Scientist: The target is a PRD domain-containing protein from Bacillota: MHTTSQALSVNQTLNQQLQSYGYHLRAEDMTALKQSVQHACSAFDLVESDYHILYELIKALAASPYADATRYLPMLHDAIFSYYQLRSLFSWQVNDATILHTLLTFHMQYGTFDKVLIKRCCKQLKIRK

The starting minibinder is: RRERRRRLFRDVIRSLKSLVRLFFGDDEENAESLERFVAYLDSASPEEVAGIDFREYFDIDDDDYEFLIDYWEDLREYLEELLEEEEEEEEEQ

This is the structural model for those sequences.
């Protein structure tokens, strides 16, 4: 059994970008994050055919002032769930890029991915339409 | 188109499920009502969904209720537009 060069190349590219922040994602960490995407999609009746949202979250949250070596990976799992929750609520009127931008903007301001943050995002997205 | 309207109705149902899970998903007091409500949405017609009254299902504090109802009013208006389009097409046939 061999691992495809393409899968390893994506992880290598991300880890090169993460190096300046002091983070590293092992193969098993990436597998768990992809499972987290599939779990969130199942919970919210969504379908996802690739992991581009996950890769954007990995890059954006590396720059989070609230992340550190202990909190980065758990924070990614929370961000995944939060994003797909908002997508399930707002995809009927708001595009995916706006949903992602709103989530990350409020995270950078408040430092969390809890229920209060999600409700703040909802209020903003309803106004913005 | 009929397929477009069915896809939009599925989007409405998905949004409603996510809305009630957001507000009541960690609330043991409303856990049984949540499961009943979600099950109802899986089988309800658009007309039945348009007639939903959240207070028949959930104990809601006033602050959360205000957002939930404002959100639901927008979503129901969208759903009622879909129902009007369906009726117009049936009359044309």
């Amino acid at each position: 059994m061999h691992t495809t060069s393409q899968a390893l190349s994506v992880n290598q590219t991300l880890n090169q970008q993460l190096q300046s922040y002091g983070y590293h994602l092992r193969a098993e960490d990436m597998t768990a994050l992809k499972q987290s995407v599939q779990h969130a999609c199942s919970a919210f009746d969504l379908v996802e055919s690739d992991y581009h949202i996950l890769y954007e979250l990995i890059k954006a949250l590396a720059a989070s002032p609230y992340a550190d070596a202990t909190r980065y990976l758990p924070m990614l799992h929370d961000a995944i769930f939060s994003y797909y929750q908002l997508r399930s609520l707002f995809s009927w009127q708001v595009n995916d890029a706006t949903i992602l931008h709103t989530l990350l903007t409020f995270h950078m301001q408040y430092g969390t991915f809890d229920k209060v943050l999600i409700k703040r995002c909802c209020k903003q997205l309803k106004i913005r339409k | 188109r009929r397929e477009r309207r069915r896809r939009l109705f599925r989007d409405v149902i998905r949004s409603l499920k996510s809305l009630v899970r957001l507000f009541f998903g960690d609330d043991e007091e409303n856990a049984e009502s949540l499961e009943r409500f979600v099950a109802y949405l899986d089988s309800a017609s658009p007309e039945e969904v348009a007639g939903i009254d959240f207070r028949e299902y959930f104990d809601i504090d006033d602050d959360d209720y205000e957002f939930l109802i404002d959100y639901w009013e927008d979503l129901r208006e969208y759903l009622e537009e879909l129902l009007e389009e369906e009726e117009e097409e049936e009359e044309e046939q």

Colleague: Every structure and binding effect here is computed, not measured.

Scientist: If we make p.Asp11Glu/p.Tyr78Phe in the binder, do we lose affinity?

Colleague: Yes, predicted affinity falls, so the starting design remains the parent. Position 11 still grazes target Trp92, and ring 78 still rests against it. Elsewhere, binder Tyr71 loses its hydrogen bond to that tryptophan and binder Phe67 leaves target Lys126, which may explain the drop.

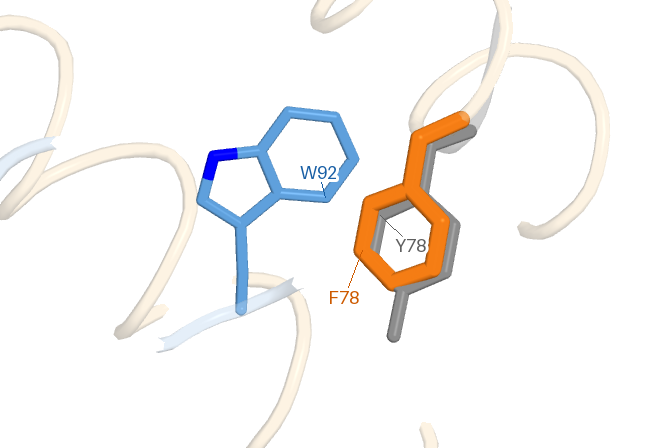
Binder p.Tyr78Phe beside target Trp92, with the old side chain gray, the new one orange and the target blue. Here and below, any dashes link polar atoms that lie close in one sampled model; the discussion ignores those that don't recur across predictions.

Scientist: What does p.Asp11Leu/p.Leu75Phe do to affinity?

Colleague: It lowers it sharply in the prediction. Leu11 meets target Trp92 more fully than aspartate does, and Phe75 keeps leucine's contact with it. But the same Tyr71 and Phe67 contacts disappear from the binder, and extra hydrophobic bulk apparently cannot compensate.

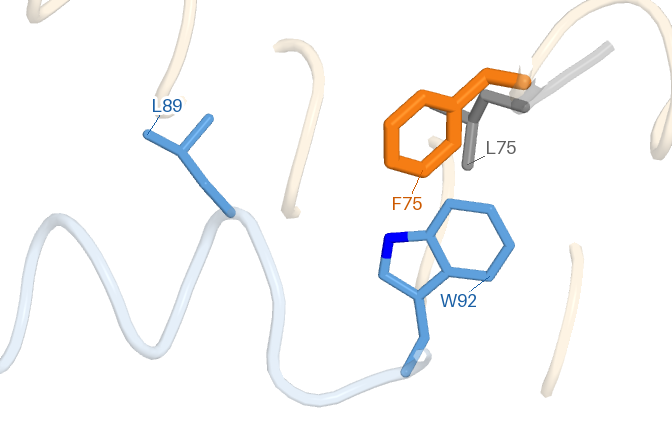
Binder p.Leu75Phe with target Leu89 and Trp92.

Scientist: Could you check whether p.Leu22Gln/p.Asp74Phe gives the target a stronger partner than the parent?

Colleague: No, a far weaker one is predicted. In the parent, Leu22 touches target Ile118 and makes a backbone hydrogen bond to target Lys115, while Asp74 pairs with target Lys126. The mutant cannot be placed reliably, so what replaces those contacts is unknown.

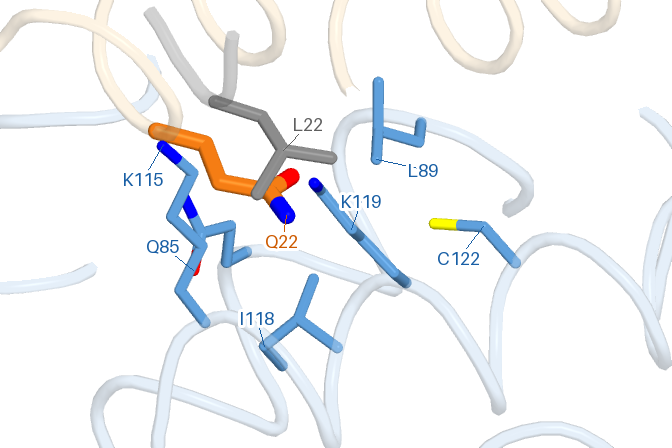
Binder p.Leu22Gln with target Lys115, Ile118 and their neighbors.

Scientist: Is p.Phe23Ile/p.Tyr71Phe expected to increase affinity?

Colleague: Yes, an increase is expected, and this mutant becomes the parent. Position 23 trades contact with target Lys119 for a backbone hydrogen bond to target Lys115. Without its hydroxyl, ring 71 gives up hydrogen bonds to the target's Leu89 backbone and Trp92, and nestles against Leu89 and Phe90. A plain ring may suit that greasy patch, though either edit could be responsible. Binder Arg21 also gains a hydrogen bond to the target's Ala43 backbone.

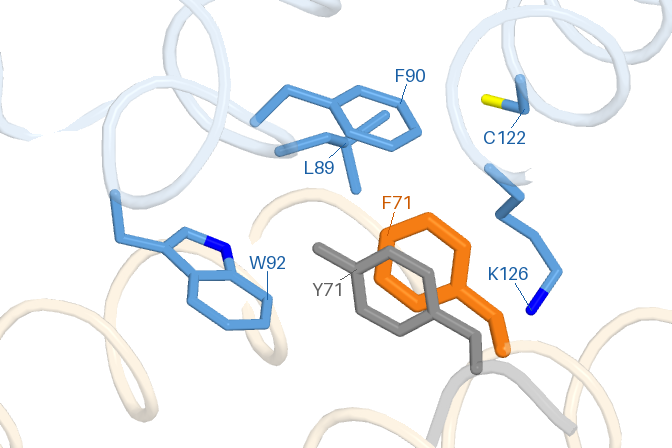
Binder p.Tyr71Phe among target Leu89, Phe90 and Trp92.

Scientist: If we make p.Ser18Gly/p.Leu75Ile, do we lose affinity?

Colleague: Yes, computed affinity falls. Gly18 lacks serine's hydrogen bond to target Ser88 and only skims target Phe44 and Leu89, while Ile75 nearly loses target Trp92. Glycine may also loosen the binder's first helix.

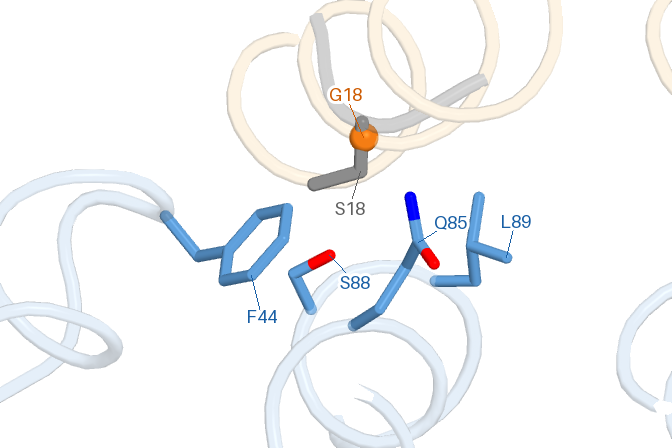
Binder p.Ser18Gly facing target Phe44, Ser88 and Leu89.

Scientist: What does p.Asp11Arg/p.Arg21Gly do to binding?

Colleague: It weakens predicted binding. Arg11 keeps the contact with target Trp92, but Gly21 has no side chain to reach the target's Ala43 backbone. The salt bridge from binder Lys17 to target Asp45 also goes, so lost polar anchoring is a plausible cause.

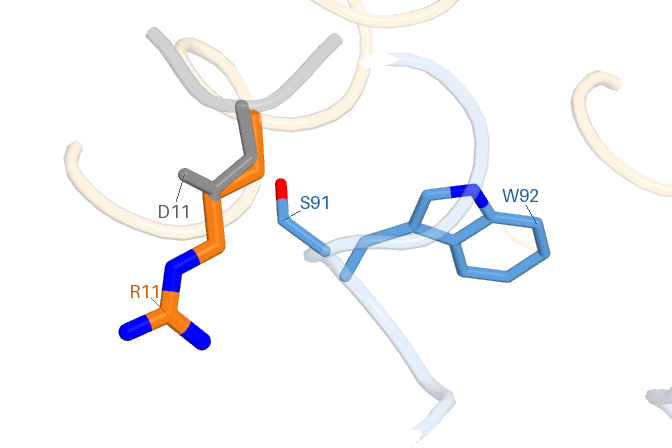
Binder p.Asp11Arg near target Ser91 and Trp92.

Scientist: Does p.Leu22Ile/p.Phe67Leu give the target a stronger partner?

Colleague: No, a weaker one, as modelled. Position 22 keeps target Gln85 and Ile118 but loses Lys115. Position 67 keeps target Lys119 and swaps Cys122 for Lys123. Both side chains remain hydrophobic, which suggests that shape matters too.

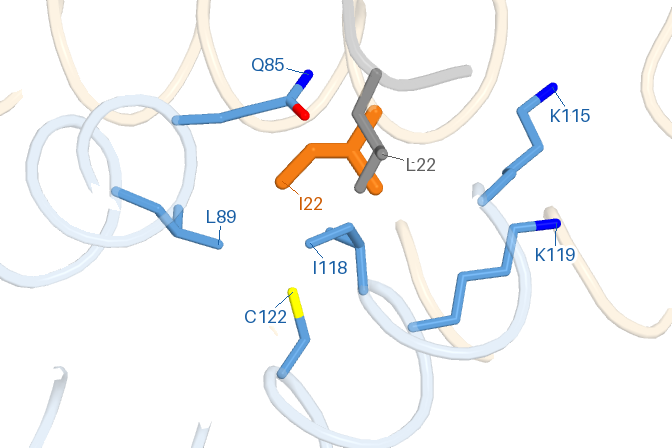
Binder p.Leu22Ile among target Gln85, Lys115 and Ile118.

Scientist: Is p.Arg14Glu/p.Phe67Asp expected to increase affinity?

Colleague: No, a large decrease is expected. Arg14 hydrogen-bonds to the backbone of target Asp45, whereas Glu14 brings a like charge close to that acid and probably repels it. Asp67 gains a salt bridge to target Lys119 but gives up the ring's packing against it and target Cys122.

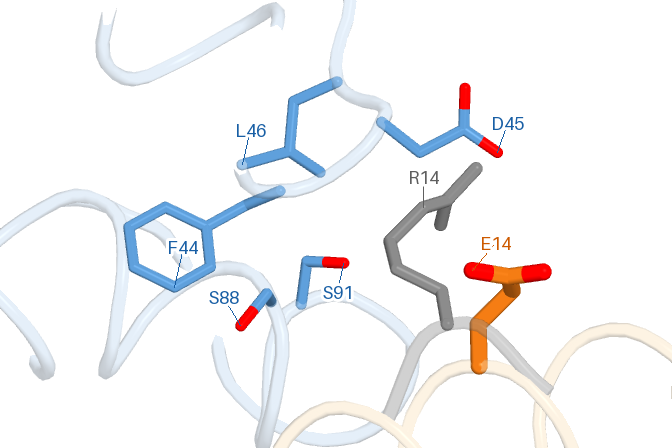
Binder p.Arg14Glu opposite target Asp45, Leu46 and Ser88.

Scientist: If we make p.Val12Ile/p.Asp74Tyr, do we lose affinity?

Colleague: No, we gain it in the prediction, and this is the new parent. On the fourth helix, position 74 exchanges salt bridges to target Lys126 and Lys129 for packing against target Phe90, Trp92 and Lys126. Covering that aromatic patch may be worth more than exposed charge pairs. Position 12 has no lasting target contact before or after, but could contribute indirectly.

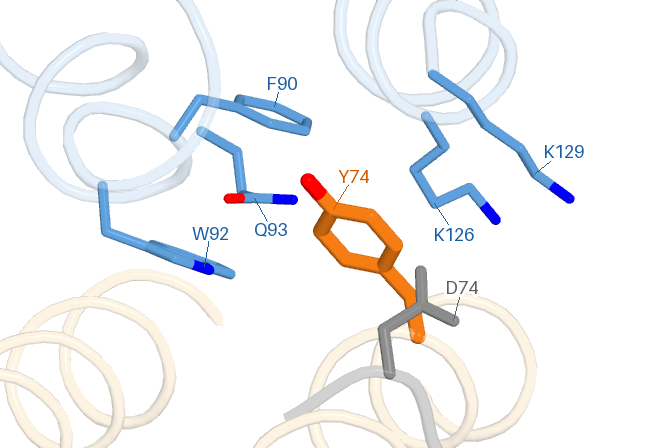
Binder p.Asp74Tyr with target Phe90, Trp92, Lys126 and Lys129.

Scientist: What does p.Leu19Gln/p.Leu22Phe do to affinity?

Colleague: It greatly lowers computed affinity. Phe22 adds target Gln85 and Lys119 to leucine's contacts, and position 19 still just brushes target Leu89. However, binder Phe67 and Phe71 lose target Lys123 and Lys126, respectively. Perhaps the larger ring displaces them, or polar Gln19 unsettles the binder's own packing.

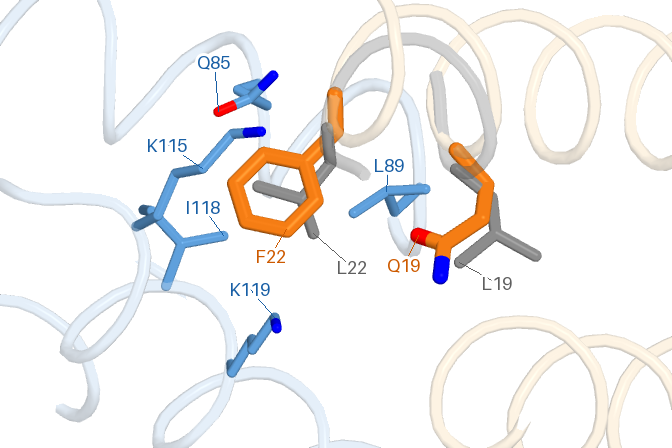
Binder p.Leu19Gln/p.Leu22Phe near target Gln85, Leu89 and Ile118.

Scientist: Could you check whether p.Ile23Phe/p.Pro46Val makes a stronger partner?

Colleague: No, a much weaker one is predicted. Restoring Phe23 recovers contact with target Lys119 but sacrifices the backbone hydrogen bond to target Lys115. Binder position 46 stays off the interface, yet replacing its proline could alter the third helix, so neither edit takes sole blame.

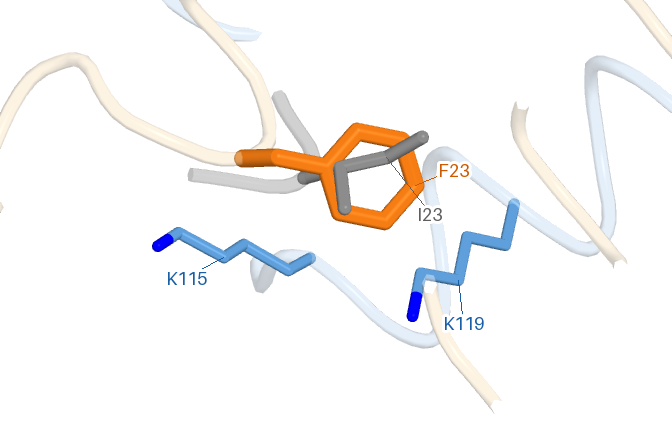
Binder p.Ile23Phe beside target Lys115 and Lys119.

Scientist: Should we expect p.Phe67Ile/p.Leu75Phe to increase affinity?

Colleague: No, expect a steep decrease. Ile67 retains target Lys119 but misses Cys122 and Lys123. Position 75 stays against target Trp92 while binder Tyr74 loses it, possibly crowded out by the new ring.

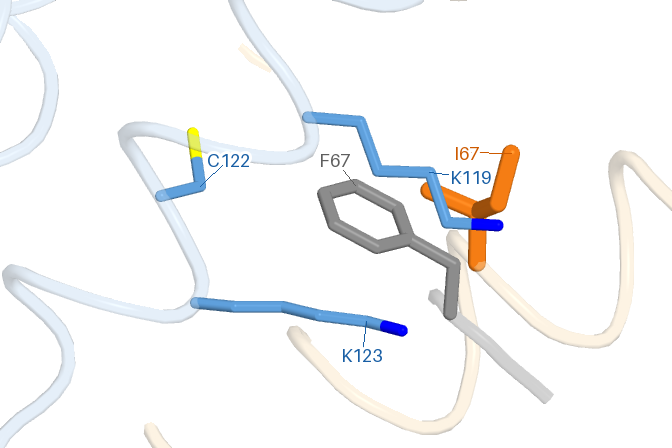
Binder p.Phe67Ile with target Lys119, Cys122 and Lys123.

Scientist: With p.Leu19Met/p.Ile23Tyr, do we lose affinity?

Colleague: Yes, predicted affinity falls a long way. Met19, like leucine, hardly reaches target Leu89. Tyr23 leans on target Lys119 instead of bonding to Lys115, and binder Asp70 and Phe71 both lose target Lys126. This again hints that an aromatic ring fits poorly at 23.

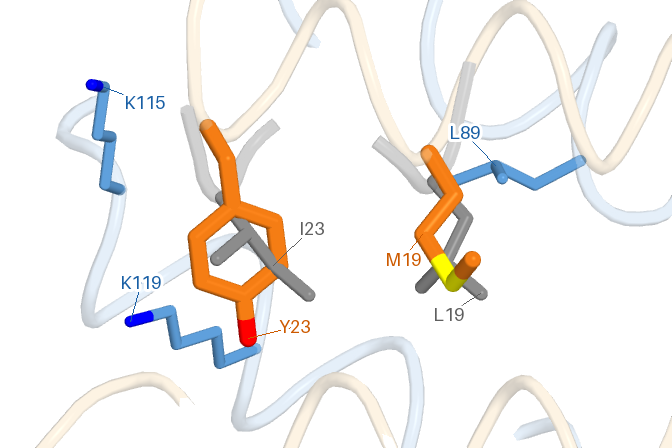
Binder p.Leu19Met/p.Ile23Tyr near target Leu89, Lys115 and Lys119.

Scientist: What does p.Arg14Phe/p.Leu22Gln do to affinity?

Colleague: It lowers modelled affinity. Phe14 still lies against the target's Asp45 loop but cannot donate arginine's hydrogen bond, and binder Lys17 loses its salt bridge there. Gln22 leaves target Lys115 and Ile118 and hydrogen-bonds to target Gln85 and Ser88, seemingly without repaying the losses.

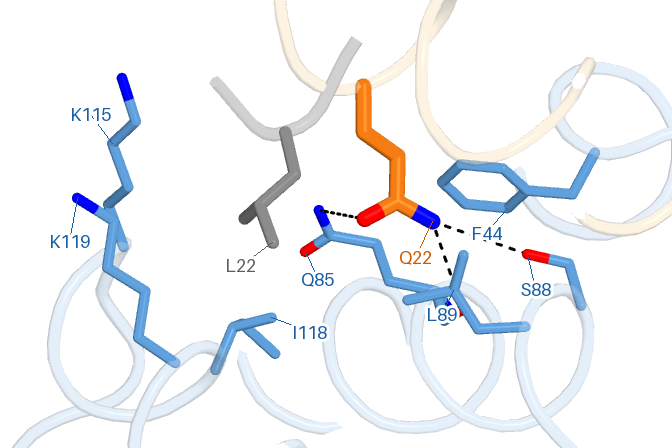
Binder p.Leu22Gln among target Gln85, Ser88, Lys115 and Ile118.

Scientist: Does p.Ser18Ile/p.Phe67Glu make a stronger partner than the parent?

Colleague: No, a far weaker one, by prediction. Ile18 touches target Phe44 and Leu89 but has no hydroxyl for target Ser88. Glu67 forms a salt bridge with target Lys119 while losing Cys122 and Lys123. As with aspartate, a complementary charge seems a poor substitute for the ring.

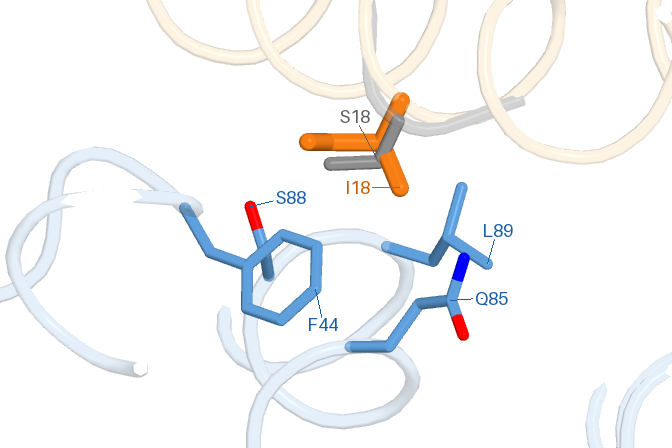
Binder p.Ser18Ile facing target Phe44, Ser88 and Leu89.

Scientist: Is p.Ser15Arg/p.Phe71Leu expected to increase affinity?

Colleague: No, a large decrease is expected. Arg15 keeps serine's hydrogen bond to the target's Leu89 backbone and adds target Trp92 and Gln93. But Leu71 loses target Leu89 and Phe90, and binder Arg14 loses its bond to target Asp45. Those contacts probably matter more than the new ones.

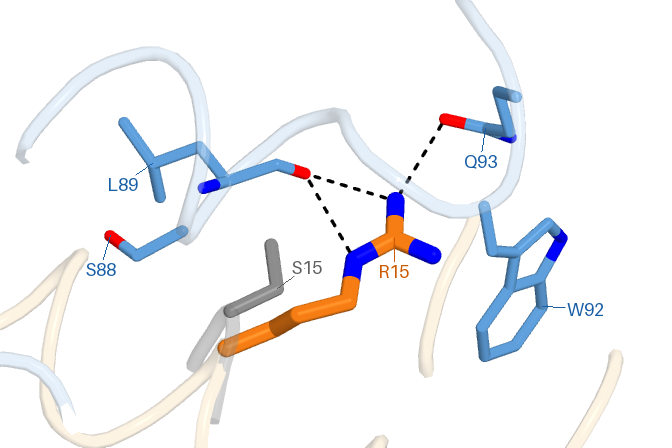
Binder p.Ser15Arg with target Leu89, Trp92 and Gln93.

Scientist: If we make p.Phe67Tyr/p.Asp70Gln, do we lose affinity?

Colleague: Yes, computed affinity falls. Tyr67 holds target Lys119 but no longer Cys122 or Lys123, and neutral Gln70 forfeits the salt bridge to target Lys126. Either loss could account for it.

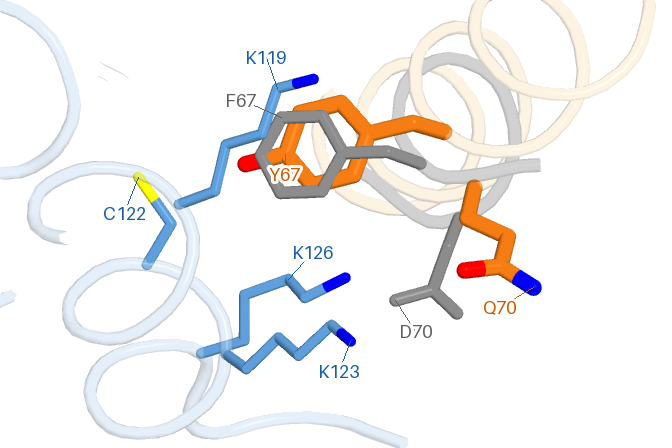
Binder p.Phe67Tyr/p.Asp70Gln along target Lys119, Cys122, Lys123 and Lys126.

Scientist: What does p.Leu75Ala/p.Tyr78Leu do to affinity?

Colleague: It lowers it in the prediction. Both smaller side chains still touch target Trp92, but position 78 loses its packing and hydrogen bond with target Gln93. Binder Tyr74 also slips off target Phe90 and Lys126, suggesting that its neighbors help position it.

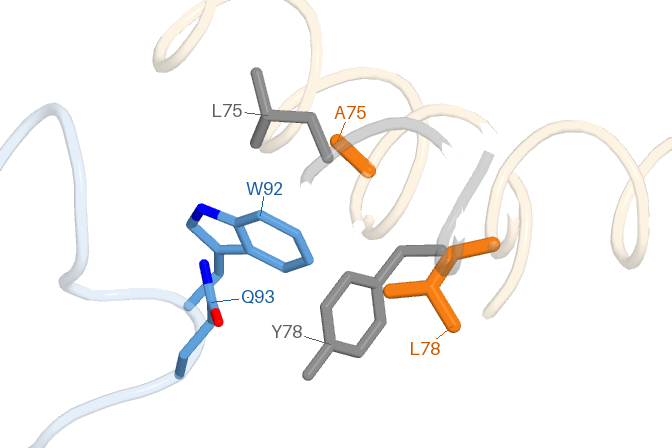
Binder p.Leu75Ala/p.Tyr78Leu beside target Trp92 and Gln93.

Scientist: Which design comes out best overall?

Colleague: The one carrying p.Val12Ile/p.Phe23Ile/p.Tyr71Phe/p.Asp74Tyr. It is predicted to bind far better than the start, with a confidently modelled interface. Its sequence is: RRERRRRLFRDIIRSLKSLVRLIFGDDEENAESLERFVAYLDSASPEEVAGIDFREYFDIDDDDYEFLIDFWEYLREYLEELLEEEEEEEEEQ

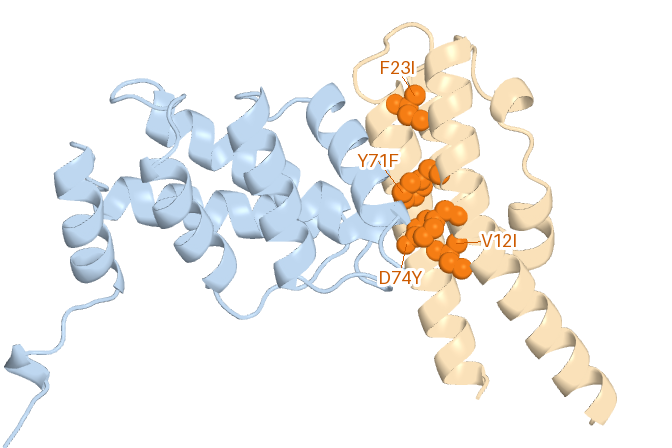
The whole final complex, target pale blue and binder pale orange, with side chains that differ from the start as orange spheres.

Scientist: So what does this target want from a binder?

Colleague: The predictions favor aromatic packing from the binder's fourth helix: Phe67 against target Lys119, Cys122 and Lys123, and Phe71, Tyr74 and Tyr78 across the target's Leu89 to Gln93 stretch. They also favor keeping Leu75 on target Trp92 and Asp70 paired with target Lys126.

On the binder's first helix, they favor positive Arg14 and Lys17 near target Asp45, small hydrogen-bonding serines at 15 and 18, and aliphatic Leu22 and Ile23 near target Lys115. Since the edits come in pairs, these individual preferences are inferences. Disfavored mutants include those with acids at binder positions 14 or 67, aromatic rings at 22, 23 or 75, glycine at 18 or 21, or smaller aliphatic side chains replacing the rings at 67, 71 or 78.